The starting design was a 117-residue nanobody sitting against a C-X-C motif chemokine from Pecora, which it met with CDR2, CDR3 and a little framework. All structures and outcomes here were computed by a structure prediction model, not measured, and real binding may differ.

Target sequence: MATESSQMFLLLAVLVLGIFADPSESQELRCQCIQTQSDFISPKFIAKVQIIPEGAHCNRKEIIVTLKDGQLICLDPEAEWVMNIIKKIV

Starting nanobody: EVQLVESGGGLVQPGGSLTLSCAASGFTFSIYNMAWYRQAPGKKRELVAYINSKGNTSYMKSVKGRFTISRDNAKNSVYLQMNSLRAEDTAVYYCAADYDDDDIEYWGQGTLVTVSS

Backbone model:
Amino acid sequence: MATESSQMFLLLAVLVLGIFADPSESQELRCQCIQTQSDFISPKFIAKVQIIPEGAHCNRKEIIVTLKDGQLICLDPEAEWVMNIIKKIV
Amino acid sequence: EVQLVESGGGLVQPGGSLTLSCAASGFTFSIYNMAWYRQAPGKKRELVAYINSKGNTSYMKSVKGRFTISRDNAKNSVYLQMNSLRAEDTAVYYCAADYDDDDIEYWGQGTLVTVSS
């Protein structure tokens, strides 16, 4: 009697775990940045900064800047000068 | 008491070269970020080139590869080497200084660069 109930709980646990499988692969395909640059850009050339935290759609933080000439550039979030720009905005 | 004094402006033919200099005094030059701005008649003043206190440089798109900003902390000076000059580079060029990427704190008086055939 107890063995049948335990087997049903194990089957439900496997189904629940299966439902949550493979979210990270879908997240990588939805990231906006393909590659980043680390070369310095003065904040005075930047018109807009968009910070996208890691989440369900992308498993890494993304920093996207729009320059005053309209150019979009993805920045390396780990570069020191990038961190300094973010600190001043926030 | 703070001064930014530009020099080296003048008349030059298209394709020519010119070096602008800016001598600074009255503040601790080595910890300031320095910049060159320019203003053509009837246009807004625009950032041309920027050099932070660590020596990292950045340029507006139309001058990248033609202009080079540099600094000499021992001489309290910042320079703009302008090569392959074009008519659209004609403007008054201003030396500028800021601290910690804030608004420009100090401006020079400007030096005129005319690029004409």

Numbering runs sequentially along each chain, and residues are the binder's unless assigned to the target. Tyr50, Asn56 and Ser58 of CDR2 gathered around target Phe40, in a loop, while framework Leu47 and Met60 lay against target Phe45 in the adjoining helix. The acidic CDR3 made salt bridges to target Lys44 and Lys88. Each design was built on the best so far, the incumbent.

## Design 1: positions 33, 56 and 58

The mutations were Asn33 to Glu, Asn56 to Ser and Ser58 to Tyr. Asn33, in CDR1, had no steady contact, and Asn56 touched target Phe40. Ser58 nestled among target Phe40, Ile41, Ser42 and Phe45, hydrogen bonding to the Ser42 backbone.

The predicted result was a loss of binding. No reliable pose emerged, though a tyrosine may have been too large for the serine's niche.

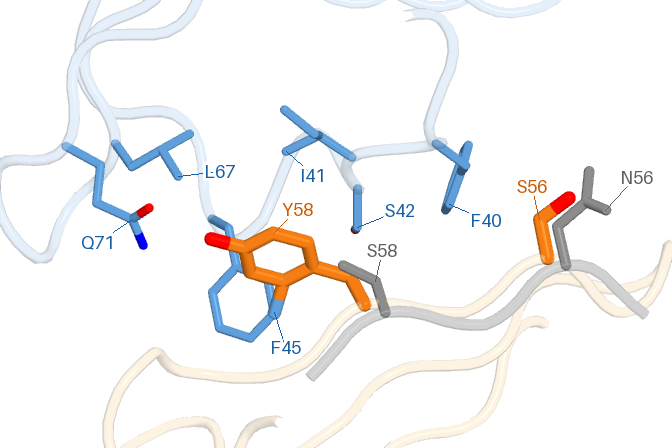
Ser58 to Tyr and Asn56 to Ser near target Phe40, Ser42 and Phe45, with old side chains gray, new ones orange and target residues blue. The close-ups each come from a single predicted structure, whose polar contacts are dashed; some don't hold up in repeat predictions, and the text doesn't count them.

## Design 2: positions 53, 103 and 104

Ser53 to Tyr in CDR2 came with Asp103 to Glu and Ile104 to Tyr in CDR3. Ser53 had no regular partner, Asp103 grazed target Lys44, and Ile104 rested against that lysine.

Computed binding came out weaker than for the incumbent. The placement was uncertain, and no single mutation could be blamed.

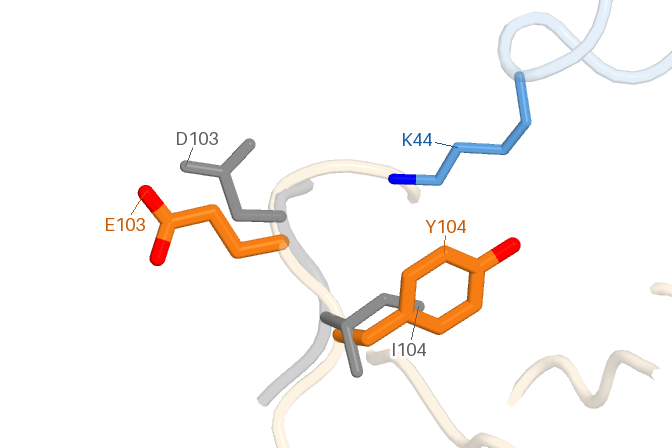
Ile104 to Tyr and Asp103 to Glu beside target Lys44.

## Design 3: position 104

Ile104 to Tyr was made alone, putting an aromatic ring where a branched aliphatic side chain had met target Lys44.

In the prediction it fell behind the incumbent. Tyrosine was thus unfavorable in this background, but there was no dependable pose to show why.

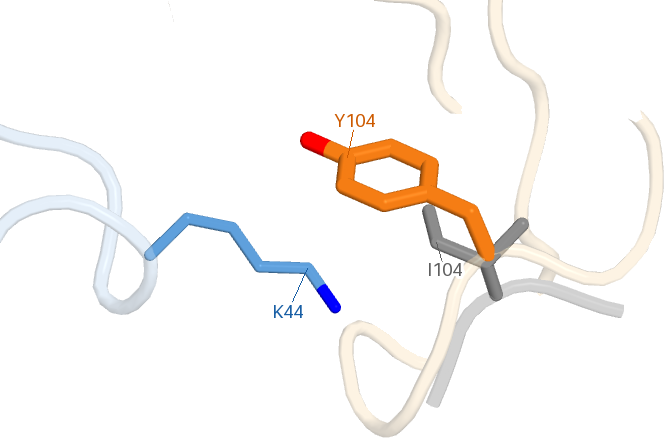
Ile104 to Tyr beside target Lys44.

## Design 4: positions 56, 58 and 99

This design combined Asn56 to Arg, Ser58 to Leu and Tyr99 to Arg. Asn56 and Ser58 both touched target Phe40, whereas Tyr99 in CDR3 made no lasting contact.

The binder was expected to attach less firmly, and it found no clear seat. Leucine cannot supply the serine's side-chain hydrogen bond, and extra arginines may suit a site bearing lysines poorly.

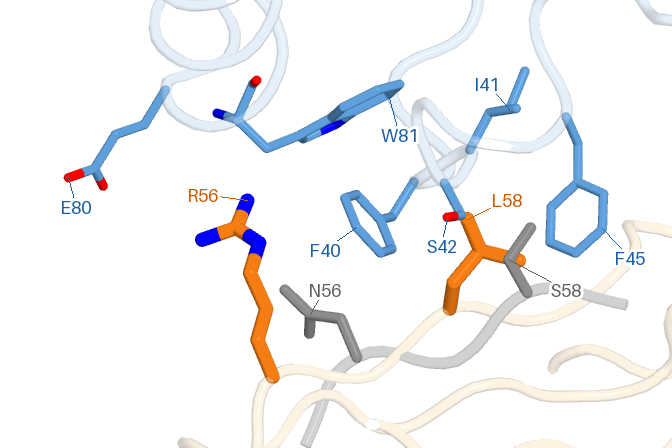
Ser58 to Leu and Asn56 to Arg near target Phe40, Ser42, Phe45 and Trp81.

## Design 5: position 101

Asp101 to Glu lengthened a CDR3 acid that lay against target Pro43 and formed a salt bridge with target Lys88.

The swap left a weaker predicted binder, with no trustworthy pose. Keeping the charge was evidently not enough, although the contacts offered no explanation.

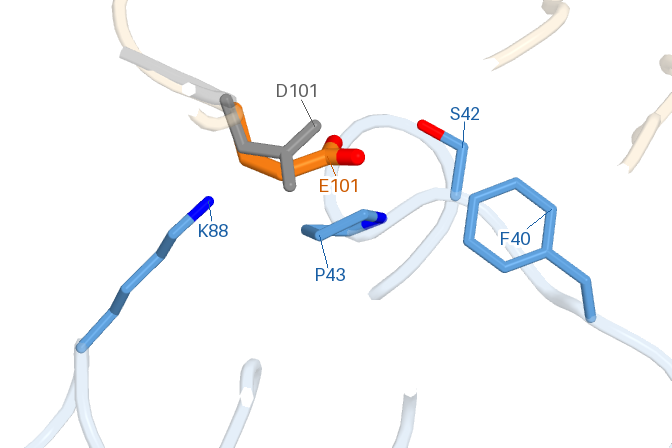
Asp101 to Glu near target Pro43 and Lys88.

## Design 6: positions 56, 58 and 99

Asn56 to Arg and Tyr99 to Arg now accompanied Ser58 to Tyr. Of the old residues, only Asn56 and Ser58 had held the target's Phe40 loop.

As modelled, it bound worse than the incumbent and could not be placed with confidence. Crowding at position 58 was again plausible, but could not be separated from the effect of the arginines.

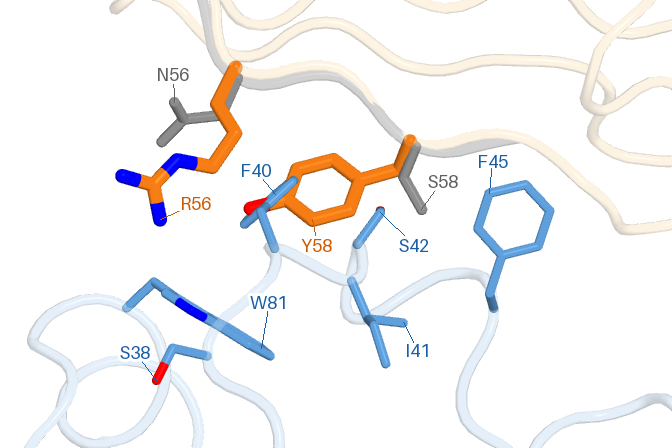
Ser58 to Tyr and Asn56 to Arg, laid onto the earlier pose, near target Phe40, Ser42 and Phe45.

## Design 7: position 52

Asn52 to Asp turned a CDR2 amide that only brushed target Phe40 into an acid of nearly the same shape.

The result was a computed loss of binding. The pose was unresolved, but a carboxylate beside an aromatic ring could be costly if it shed water without finding a partner.

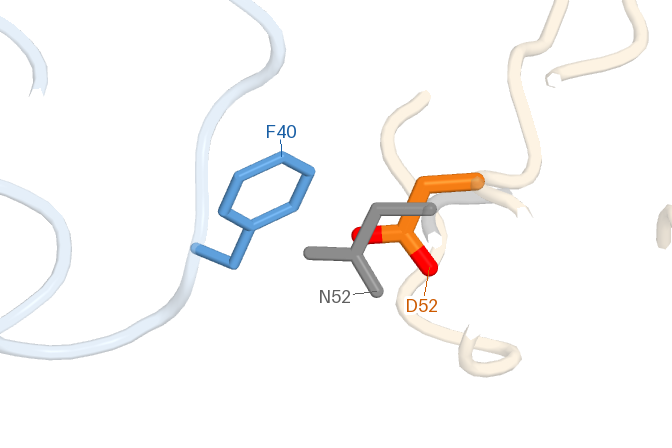
Asn52 to Asp beside target Phe40.

## Design 8: positions 59, 101 and 104

The mutations were Tyr59 to Phe, Asp101 to Gln and Ile104 to Glu. Tyr59 in CDR2 skimmed target Phe45, Asp101 engaged target Pro43 and Lys88, and Ile104 leaned on target Lys44.

Predicted binding came out about equal, and the incumbent stayed. Phe59 remained peripheral, while neither Gln101 nor Glu104 made steady contact. The Asp101 salt bridge therefore looked dispensable, though the contacts did not reveal what offset the losses.

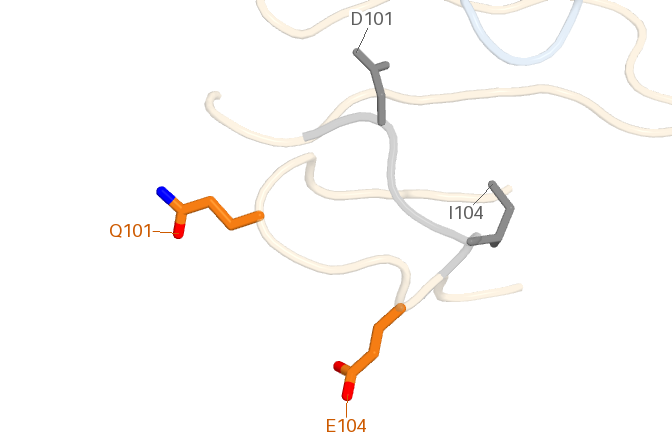
Asp101 to Gln and Ile104 to Glu, with the old binder laid onto the new pose and no target residue near enough to draw.

## Design 9: position 56

Asn56 to Met replaced the polar amide against target Phe40 with a longer, flexible, nonpolar side chain.

The prediction put it far ahead, and it became the incumbent. Met56 still lay on target Phe40, where a thioether probably suited the ring better and was cheaper to bury than an amide. Over in CDR3, Asp101 gained a backbone hydrogen bond to target Lys44 and lost its salt bridge with target Lys88.

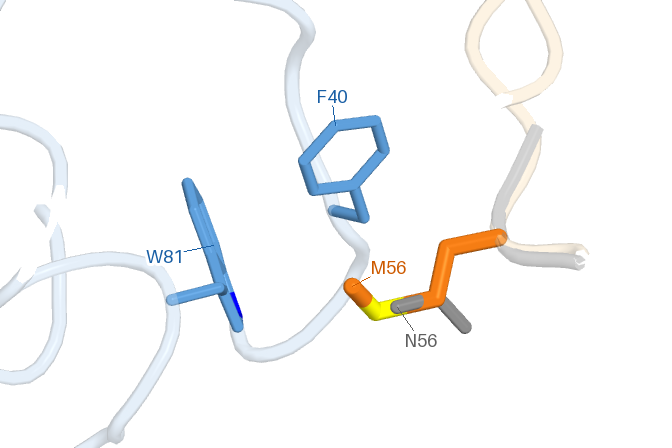
Asn56 to Met near target Phe40 and Trp81.

## Design 10: positions 58, 59 and 104

With Met56 carried forward, the mutations were Ser58 to Arg, Tyr59 to Asn and Ile104 to Phe. Ser58 had bonded to the backbone of target Ser42, Tyr59 had just reached target Phe45, and Ile104 had contacted target Lys44.

This binder was predicted to attach far less firmly, with no settled pose. Forcing arginine into the serine's small space was one plausible cause.

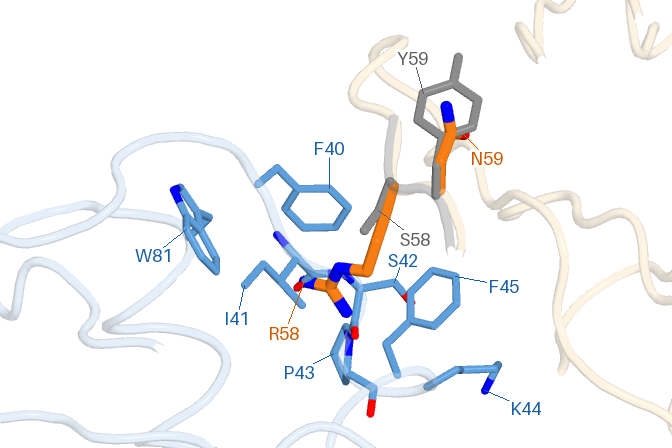
Ser58 to Arg and Tyr59 to Asn, laid onto the earlier pose, near target Phe40, Ser42 and Phe45.

## Design 11: position 104

Ile104 to Tyr, at the contact with target Lys44, was now tried alone in the Met56 background.

Swapping it in left a far weaker binder in the model. No convincing pose showed why, but Met56 had not made this tyrosine acceptable.

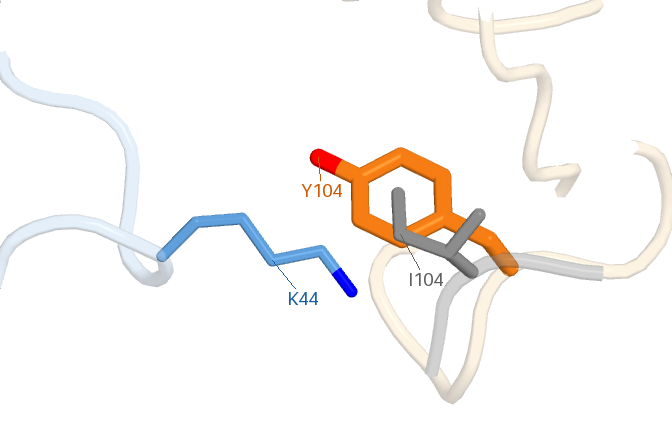
Ile104 to Tyr next to target Lys44.

## Design 12: position 100

Asp100 to Gln neutralized a CDR3 residue that held target Lys88 by both a salt bridge and a backbone hydrogen bond.

It was predicted to bind much like the incumbent and was not kept. Gln100 lost the salt bridge but retained the backbone bond, suggesting that the charge here added little.

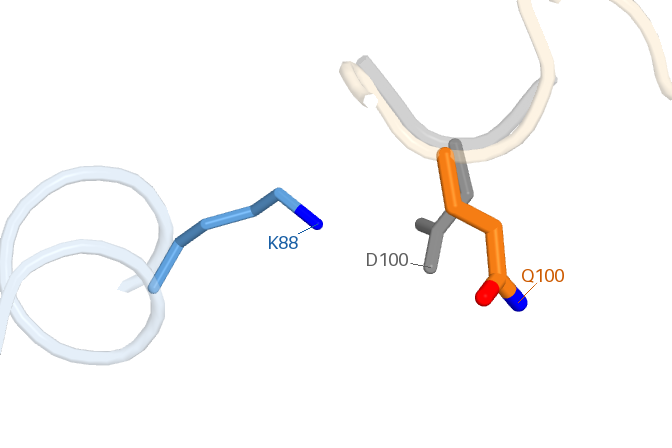
Asp100 to Gln beside target Lys88.

## Design 13: positions 50, 54 and 98

Tyr50 to Leu and Lys54 to His in CDR2 joined Asp98 to Gln in CDR3. Tyr50 had spanned target Phe40, Ser42 and Lys44, Lys54 had grazed target Glu80, and Asp98 had paired with the charge of target Lys44.

The computed result was a large loss of binding, with the pose left in doubt. Removing both a ring and an acid from around target Lys44 may have undone its seat.

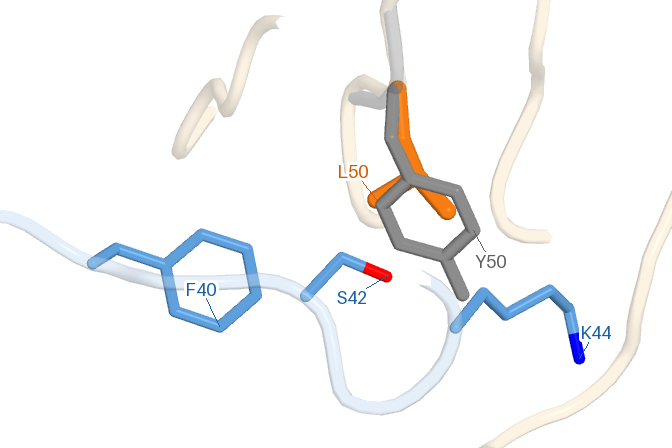
Tyr50 to Leu, laid onto the earlier pose, near target Phe40, Ser42 and Lys44.

## Design 14: positions 52, 56 and 58

Asn52 to Ile, Met56 to Trp and Ser58 to Met all altered neighbors of target Phe40, which Asn52 had touched lightly and the others more closely.

Modelled binding came out far weaker than for the incumbent. There was no secure pose to inspect, but this much nonpolar bulk may have overfilled the site, while also removing the serine hydroxyl.

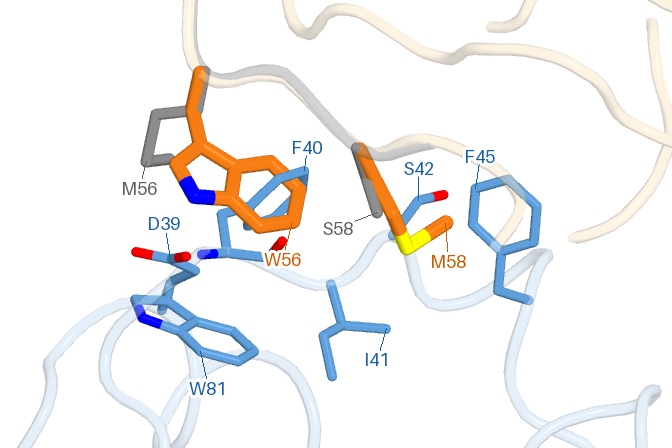
Ser58 to Met and Met56 to Trp, laid onto the earlier pose, near target Phe40, Phe45 and Trp81.

## Design 15: positions 56, 58 and 104

Met56 to Asn restored the original residue against target Phe40. With it came Ser58 to Gln, at the bond to target Ser42, and Ile104 to Tyr, beside target Lys44.

The design finished far behind the incumbent in the prediction, without a reliable placement. The reversal and the tyrosine were each unfavorable in single comparisons, so little could be learned about Gln58.

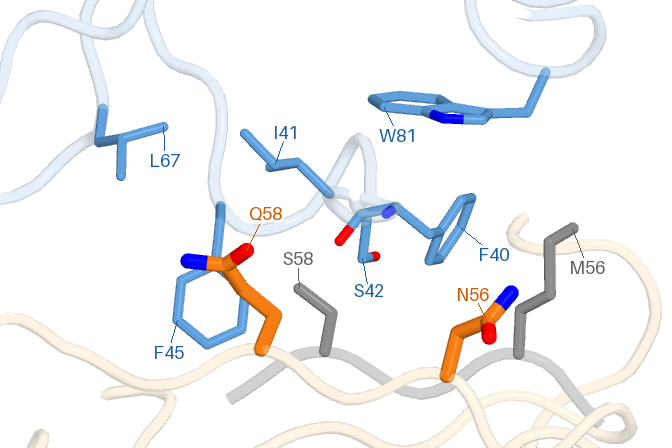
Ser58 to Gln and Met56 to Asn near target Phe40, Ser42, Phe45 and Trp81.

## Design 16: positions 50, 98 and 100

The mutations were Tyr50 to Trp, Asp98 to Arg and Asp100 to Ile. Tyr50 and Asp98 had both contacted target Lys44, and Asp100 had bridged to target Lys88.

The binder was expected to hold far less firmly, and its position was uncertain. Arg98 may have repelled target Lys44, and the larger ring at position 50 may have fitted poorly.

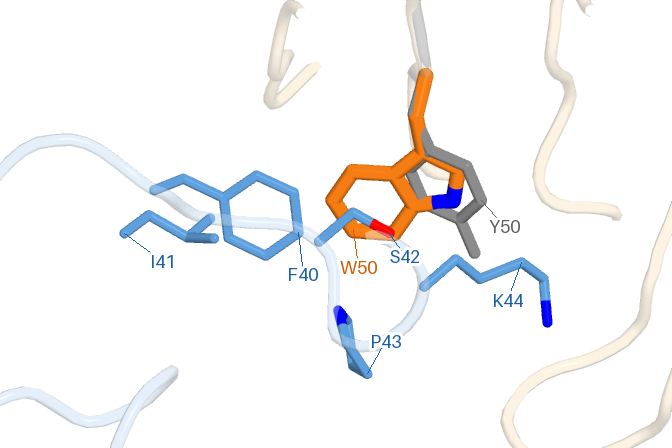
Tyr50 to Trp, laid onto the earlier pose, near target Phe40, Ser42 and Lys44.

## Design 17: positions 100, 101 and 104

CDR3 received Asp100 to Gln, Asp101 to Tyr and Ile104 to Tyr. Asp100 had held target Lys88, and Ile104 had rested on target Lys44. Asp101 had touched target Pro43 and Lys88, with a backbone hydrogen bond to target Lys44.

These swaps gave a far stronger predicted binder, which became the incumbent. Tyr101 lay against target Phe40, Pro43 and Ile85, the backbone bonds at positions 100 and 101 survived, and Tyr104 rested on target Lys44. In CDR2, Asn52 closed onto target Phe40 as Tyr50 left it, and Ser58 ceased packing against target Ile41 and Ser42.

Covering a nonpolar patch with Tyr101 was an attractive explanation, since Gln100 alone had been neutral and Tyr104 alone harmful. Tyr101 was never isolated, however, so the credit belonged to the combination.

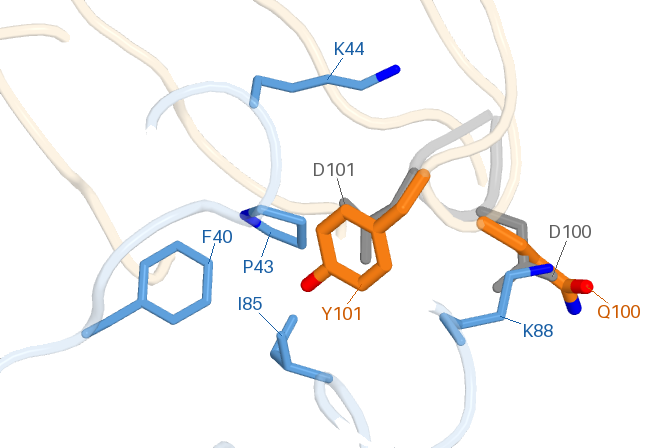
Asp101 to Tyr and Asp100 to Gln near target Phe40, Pro43, Lys44, Ile85 and Lys88.

## Design 18: positions 50, 59 and 103

On that incumbent came Tyr50 to Arg, Tyr59 to Phe and Asp103 to Gln. Tyr50 had lain against target Ser42 and Lys44, while Tyr59 and Asp103 had only brushed target Phe45 and Lys44, respectively.

It was modelled to bind far worse, with no well-defined pose. Trading a ring for a positive charge beside target Lys44 seemed the likeliest cause, perhaps aggravated by losing the nearby acid.

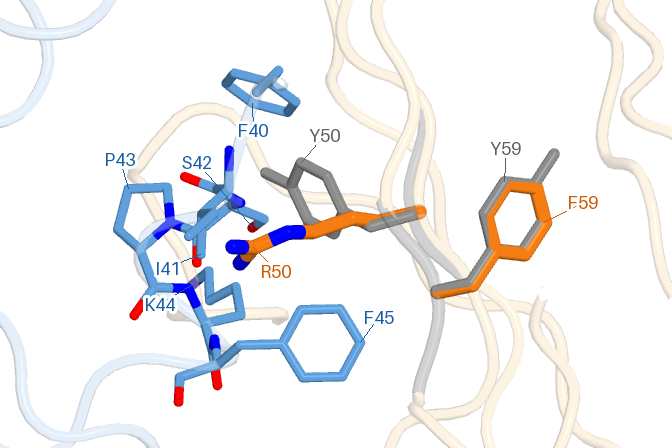
Tyr50 to Arg and Tyr59 to Phe, laid onto the earlier pose, near target Ser42, Lys44 and Phe45.

## The final design and what the target favors

Design 17 was the best overall, with a confidently modelled interface and predicted binding far better than at the start. It carried Asn56 to Met, Asp100 to Gln, Asp101 to Tyr and Ile104 to Tyr.

Final nanobody: EVQLVESGGGLVQPGGSLTLSCAASGFTFSIYNMAWYRQAPGKKRELVAYINSKGMTSYMKSVKGRFTISRDNAKNSVYLQMNSLRAEDTAVYYCAADYQYDDYEYWGQGTLVTVSS

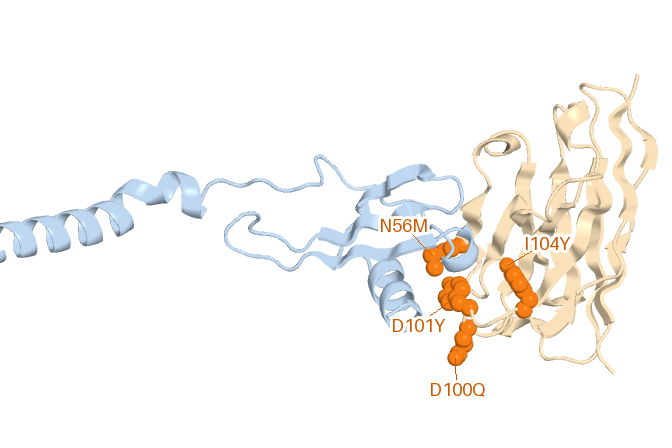
The whole final complex, with the target pale blue, the binder pale orange and side chains that differ from the start as orange spheres.

The predictions favored well-fitted nonpolar cover for target Phe40. Methionine at position 56 was the clearest case, and in the final complex it also reached target Trp81. Within CDR3 they favored Tyr101 across target Phe40, Pro43 and Ile85, in company with Gln100 and Tyr104. Nonpolar Leu47 and Met60 covered target Phe45, though neither was varied.

Among the polar contacts, they favored keeping small Ser58 bonded to the backbone of target Phe40 and Ser42, and aromatic Tyr50 and acidic Asp98 beside target Lys44. Every design replacing one of these fared worse, although always with other mutations present. Acids at positions 100 and 101 appeared unnecessary, and in the end target Lys88 was held by a backbone bond with Gln100 and a salt bridge with Asp102.

The predictions argued against Asp52, Glu101 and Tyr104 without its CDR3 partners and, less directly, against bulk at position 58 or positive charge near target Lys44.